A nanobody against NADPH-dependent 7-cyano-7-deazaguanine reductase

The surface covered by this nanobody consists of strands, loops and an adjoining helical stretch, where aromatic side chains lie among charged ones. It belongs to NADPH-dependent 7-cyano-7-deazaguanine reductase from Pseudomonadota. All structures described here, and every gain, loss or lack of change, come from computation rather than measurement.

Target: MPPLKKSILETFTNPAPSRNYFINMEIPEFTSLCPLTGQPDFATFKLVYVPDKLCVELKSLKLYMWSYRNKKAFHEKLTNKILDDIARVSKPKFIRLKGRFFVRGGIFTTITTEKKAKNWNPEEYIHVPSVEDGRSYVD

Starting nanobody: QVQLQESGGGLVEAGGSLRLSCLGSGLFSSVAILGWFRQAPGKEREFVASIGMRSGITNYADSVKGRFTISRDNAKNTVYLQMSSLKPEDTAVYYCAGFLKRAVLVWGQGTQVTVSS

In silico complex, binder last:
Amino acid sequence: MPPLKKSILETFTNPAPSRNYFINMEIPEFTSLCPLTGQPDFATFKLVYVPDKLCVELKSLKLYMWSYRNKKAFHEKLTNKILDDIARVSKPKFIRLKGRFFVRGGIFTTITTEKKAKNWNPEEYIHVPSVEDGRSYVD
Amino acid sequence: QVQLQESGGGLVEAGGSLRLSCLGSGLFSSVAILGWFRQAPGKEREFVASIGMRSGITNYADSVKGRFTISRDNAKNTVYLQMSSLKPEDTAVYYCAGFLKRAVLVWGQGTQVTVSS
């Protein structure tokens, strides 16, 4: 079998490894395709992670997310795959991904998925923001 | 709030061209993706084209690739759909839609395009 292609996702060394901090990213222009109709599905993703040794390189994340624009995928599988891919390359202490999808038929789908390192046990002075702490998206 | 107003529709002969405009007002900077959709009588609304308002990345339905071009003028809060080589099958009400952060969706009122044979 030929070797797998290199991952689009790149990382760089965490510049502040001695402290816990969270990195929040909003990805408002996400597009993929509906597996049933082939029409575009649009979404906003929020990514939150606490880096361990590595941080996700922003340009590579942008290209990685853009690579889905012609891919047919169910929202649930897609959101979990994105989390898994980012976690695999960056091996964070904590990572959470929330996708809010524009769905047909008046049903909004929000999918929240997360992973944490086995020994992730945050000190009381750091709180990971809740992805459920959003208000209605009507404003 | 964001409000969207389409214009530029009309009657055109097959093979002709039209340019649709979608003018945004209010918090238009909150629109992440702007799309054009169309609905022919008795049919469901279907995707035509979209553009990322910051990235400029475009998507097109297969039925319009090579004939339609979406573009933006952020200074004028306007997105255009240049339609060329029009066919009777392109006859529909064309809607612009703004996909805002946090999955908020805003629709325009629509503009009629009629392509005669």

Numbering runs sequentially along each chain and follows no antibody scheme. At the outset, the binder's Ile33, Phe47, Ser50 and Phe99 gather around target Phe42, its CDR2 loop hydrogen-bonds to target Glu29, and its CDR3 covers target Phe102. Each trial edits the reference, meaning the best design so far.

The first trial, R54E in CDR2, is predicted to improve binding. Binder Arg54 offers a backbone hydrogen bond to target Glu29. Glutamate keeps that bond, forms a salt bridge with target Lys62 and lies against Trp66, while binder Ile57 gains contact with target Arg69. Pairing with the lysine apparently outweighs the cost of a negative charge near Glu29. The edit enters the reference.

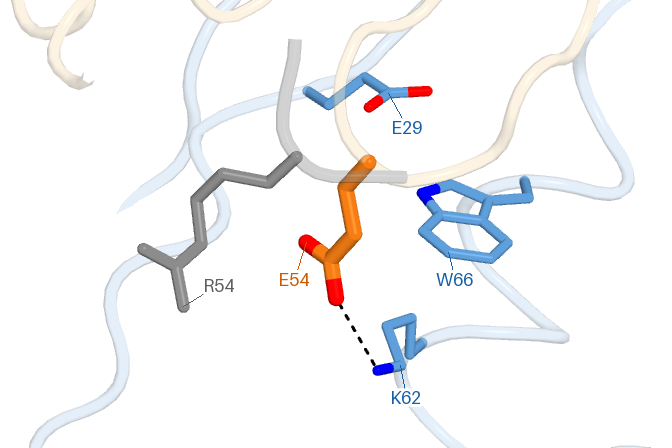
R54E beside target Glu29, Lys62 and Trp66, with the old side chain gray, the new one orange and target residues blue. These views use one predicted model apiece and draw its polar contacts as dashes; some don't hold up in repeat predictions, and the text doesn't count them.

G52L, also in CDR2, ranks far lower. Binder Gly52 only grazes target Glu29, and with leucine no reliable complex is predicted. The loop may need glycine's small size or backbone freedom to present its hydrogen-bonding groups.

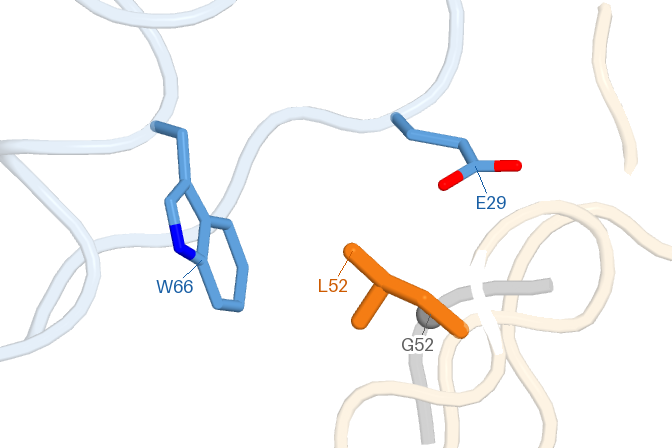
G52L with target Glu29 and Trp66.

V104L in CDR3 is predicted to be harmless. Valine and leucine both just brush target Phe102, so the extra carbon seems to find nothing useful to do. The reference keeps valine.

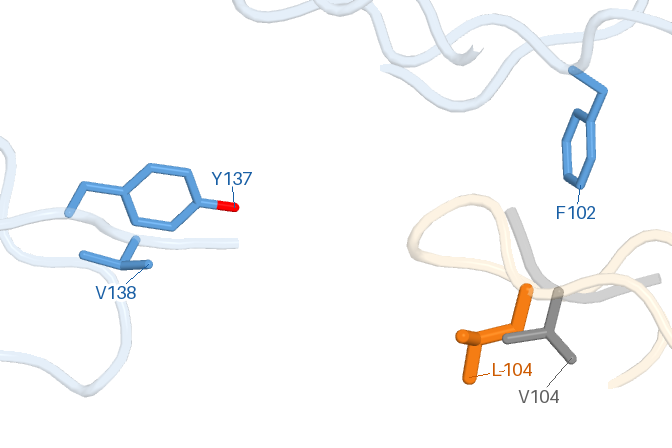
V104L with target Phe102, Tyr137 and Val138.

Next door, A103V is greatly inferior by the score. Binder Ala103 rests against target Arg100 and Phe102, whereas the valine variant has no dependable placement. A methyl group probably fits where a branched side chain cannot.

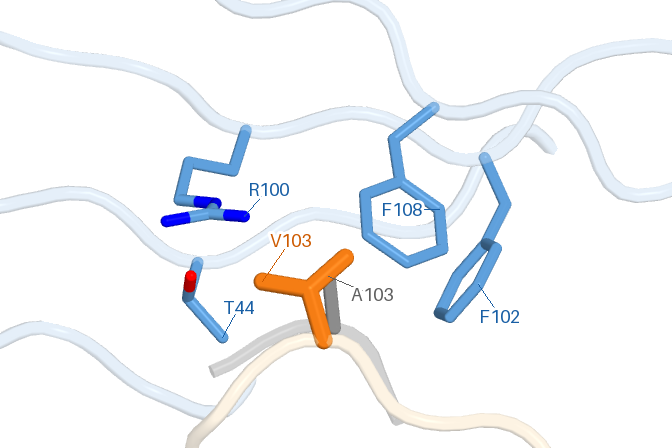
A103V with target Thr44, Arg100, Phe102 and Phe108.

L100W in CDR3 is predicted to impair binding severely. Binder Leu100 makes only glancing contact with target Thr44 and Phe102, yet tryptophan leaves the docking uncertain. Such light contacts do not explain the loss, though the large ring might disturb the loop's shape.

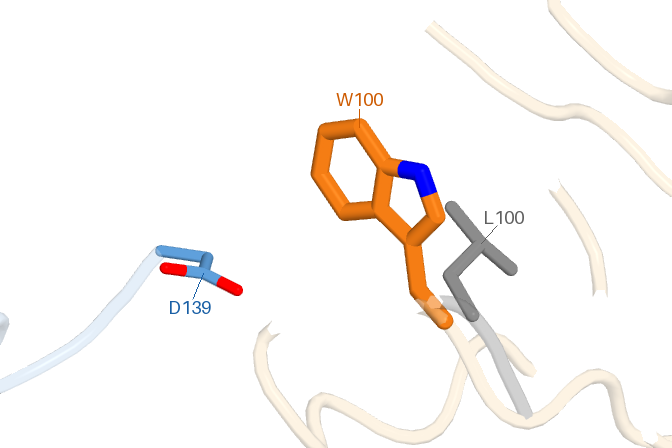
L100W with target Asp139.

A32I in CDR1 ranks lower. Isoleucine touches target Pro28 and Glu29 just as alanine does, but binder Lys101 loses its contact with Pro28. The added bulk may displace this neighbor without supplying a new interaction.

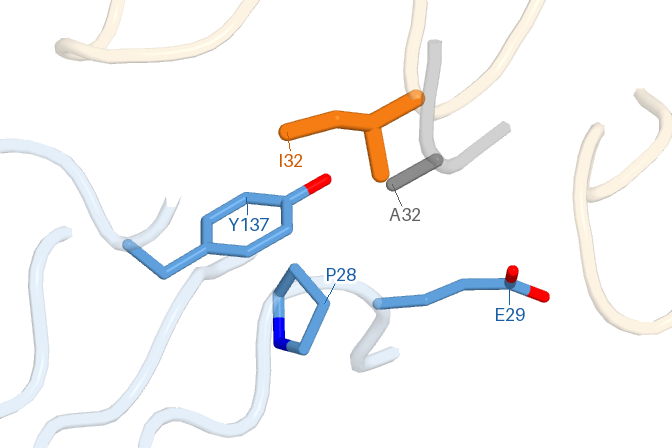
A32I with target Pro28, Glu29 and Tyr137.

Together, the CDR2 edits S55D and I57L are predicted to be very harmful. In the reference, binder Ser55 hydrogen-bonds to target Glu29 through both backbone and side chain and touches Trp66, while binder Ile57 lies on Trp66 and Arg69. The variant yields no trustworthy complex. Replacing a hydroxyl donor with a carboxylate beside Glu29 is a plausible cause, but neither edit is tested alone.

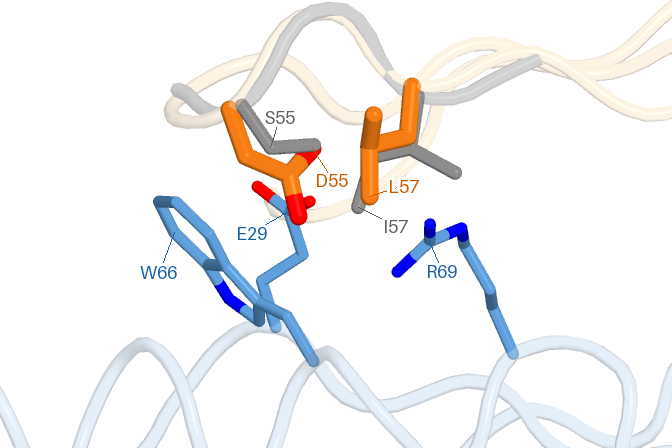
S55D and I57L, laid onto the earlier design's pose, with target Glu29, Trp66 and Arg69.

I33M in CDR1 ranks much lower. Binder Ile33 sits against target Glu29 and Phe42, and with methionine the binder's position becomes uncertain. Both residues are hydrophobic, so the flexible, unbranched chain may be a poorer match in shape.

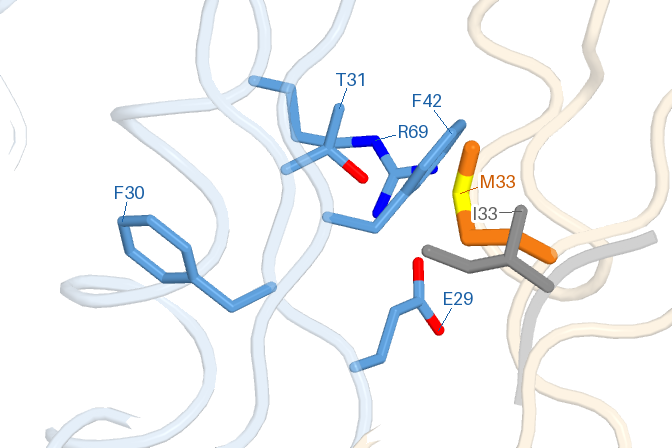
I33M with target Glu29, Phe30, Thr31, Phe42 and Arg69.

N59H in CDR2 is superior by the score. Binder Asn59 only skims target Thr31, Leu33, Pro40, Arg69 and Asn70. Histidine settles against Thr31, Pro40 and Arg69, and hydrogen-bonds to Asn70 and the backbone of Arg69. Its ring appears to suit this partly polar site by supplying both a flat packing surface and hydrogen-bonding nitrogens. The reference now includes His59.

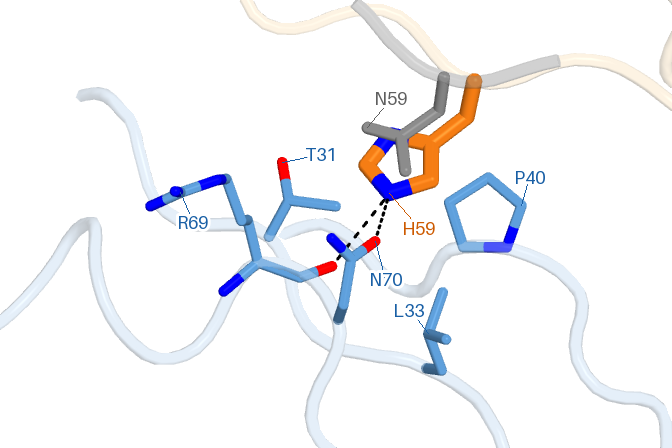
N59H with target Thr31, Leu33, Pro40, Arg69 and Asn70.

A103V, tried on this updated reference, is predicted to impair binding sharply. Binder Ala103 here contacts target Phe102, and valine again gives no credible arrangement. The repetition supports the inference that space is tight at this position.

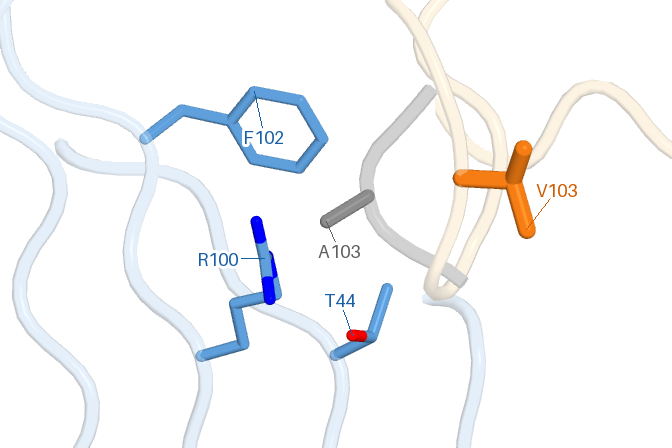
A103V, laid onto the earlier design's pose, with target Thr44, Arg100 and Phe102.

The combination of I57Y in CDR2 and K101R in CDR3 is predicted to be helpful. Tyrosine retains isoleucine's contacts with target Trp66 and Arg69, both reasonable partners for an aromatic ring. Arginine keeps lysine's contact with target Pro28 and also reaches Glu26, making a salt bridge. That bridge is the clearest new interaction, but the gain cannot be divided between the edits. Both pass into the reference.

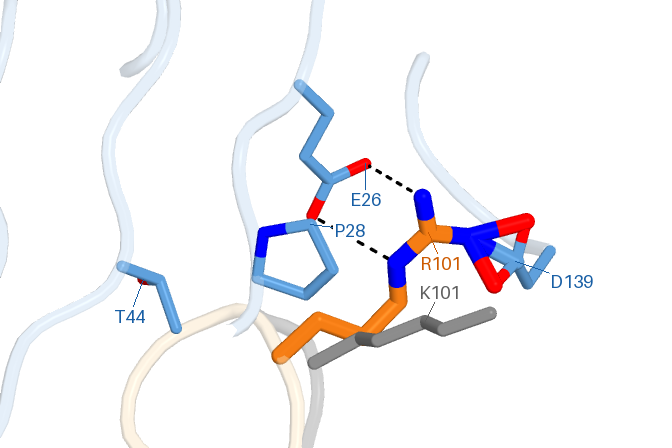
K101R with target Glu26, Pro28, Thr44 and Asp139.

S30R in CDR1 ranks about level with the reference. Binder Ser30 has no persistent target contact, and arginine merely grazes target Val138. The position seems too peripheral for the new charge to matter, and serine stays.

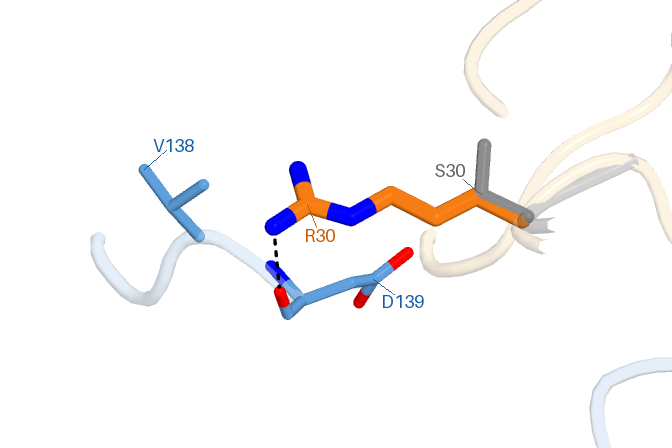
S30R with target Val138 and Asp139.

I33H in CDR1 with R102Y in CDR3 is predicted to leave binding essentially unchanged. Histidine preserves isoleucine's contacts with target Glu29 and Phe42, adds Phe30 and hydrogen-bonds to Thr31, while binder Phe47 picks up target Gln39. Binder Tyr102, like the arginine it replaces, only brushes target Glu26, Thr44 and Arg100, and it loses faint contacts with Gly134 and Tyr137. The edits could offset each other or both be neutral. Neither is kept, but position 33 can evidently accommodate a compact ring in this setting.

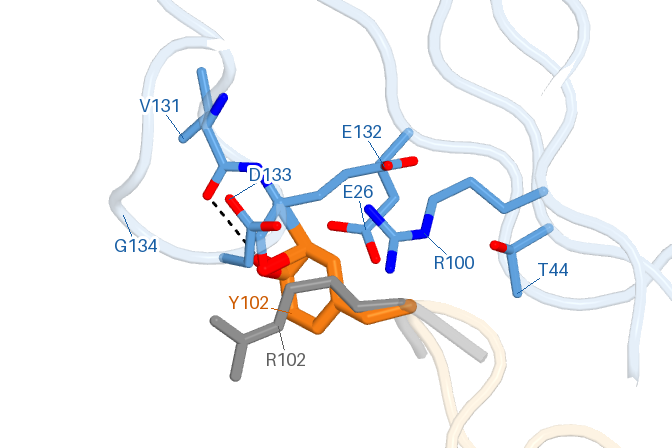
R102Y with target Glu26, Thr44, Arg100, Val131, Glu132, Asp133 and Gly134.

Y57I with H59N, restoring two original CDR2 residues, is inferior by the score. Isoleucine still lies on target Trp66 and Arg69, but asparagine retains only the contact with Pro40, giving up Thr31, Arg69 and both hydrogen bonds. This agrees with the earlier result for N59H alone, while leaving the separate value of binder Tyr57 unsettled. The reference stands.

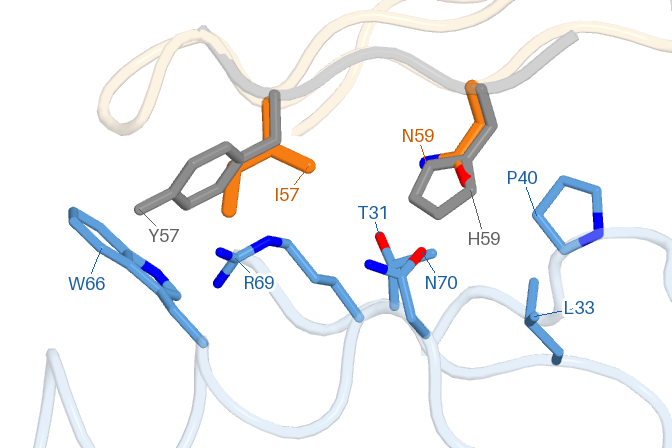
H59N and Y57I with target Thr31, Leu33, Pro40, Trp66, Arg69 and Asn70.

S50L in CDR2 with L100M in CDR3 is predicted to be strongly harmful. Binder Ser50 sits against target Phe42, and binder Leu100 lightly touches target Thr44 and Phe102. With both replaced, no convincing complex emerges. Leucine may crowd Phe42, but position 100 also fares badly with tryptophan, so either edit could be responsible.

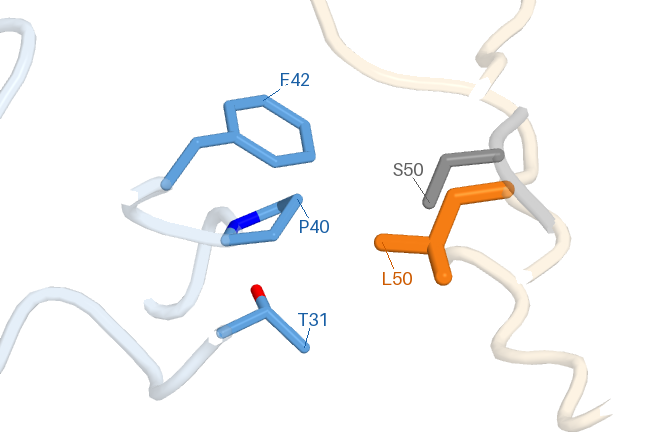
S50L with target Thr31, Pro40 and Phe42.

The best design overall carries R54E, I57Y, N59H and K101R. It ranks far higher than the starting nanobody, and its interface is predicted with confidence.

Final nanobody: QVQLQESGGGLVEAGGSLRLSCLGSGLFSSVAILGWFRQAPGKEREFVASIGMESGYTHYADSVKGRFTISRDNAKNTVYLQMSSLKPEDTAVYYCAGFLRRAVLVWGQGTQVTVSS

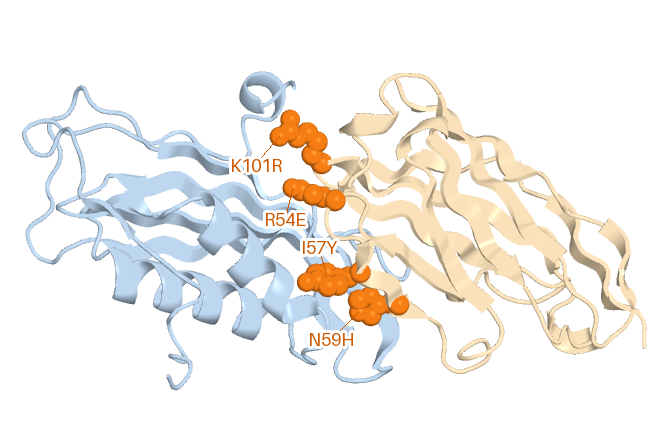
The final complex, with the target pale blue, the binder pale orange and side chains that differ from the start as orange spheres.

For this target, the predictions favor keeping a largely hydrophobic center: binder Ile33, Ser50 and Phe99 against target Phe42, binder Phe47 against target Pro40, and binder Phe99, Ala103 and Leu105 against target Phe102. Around it, they favor well-placed polar partners. An acid at binder position 54 pairs with target Lys62, the hydroxyl of binder Ser55 serves target Glu29, and histidine at position 59 combines packing with hydrogen bonds to target Arg69 and Asn70. Tyrosine at 57, over target Trp66 and Arg69, and arginine at 101, facing target Glu26, are supported as a pair.

The predictions argue against enlarging the binder's Ala32, Gly52 or Ala103, and against methionine at 33 or tryptophan at 100. The pairs S55D with I57L and S50L with L100M are also disfavored, while the edits tried at 30 and 104 offer little. The modelled surface rewards side chains that reach a nearby charge or hydrogen-bonding group and leave the close-fitting small residues undisturbed.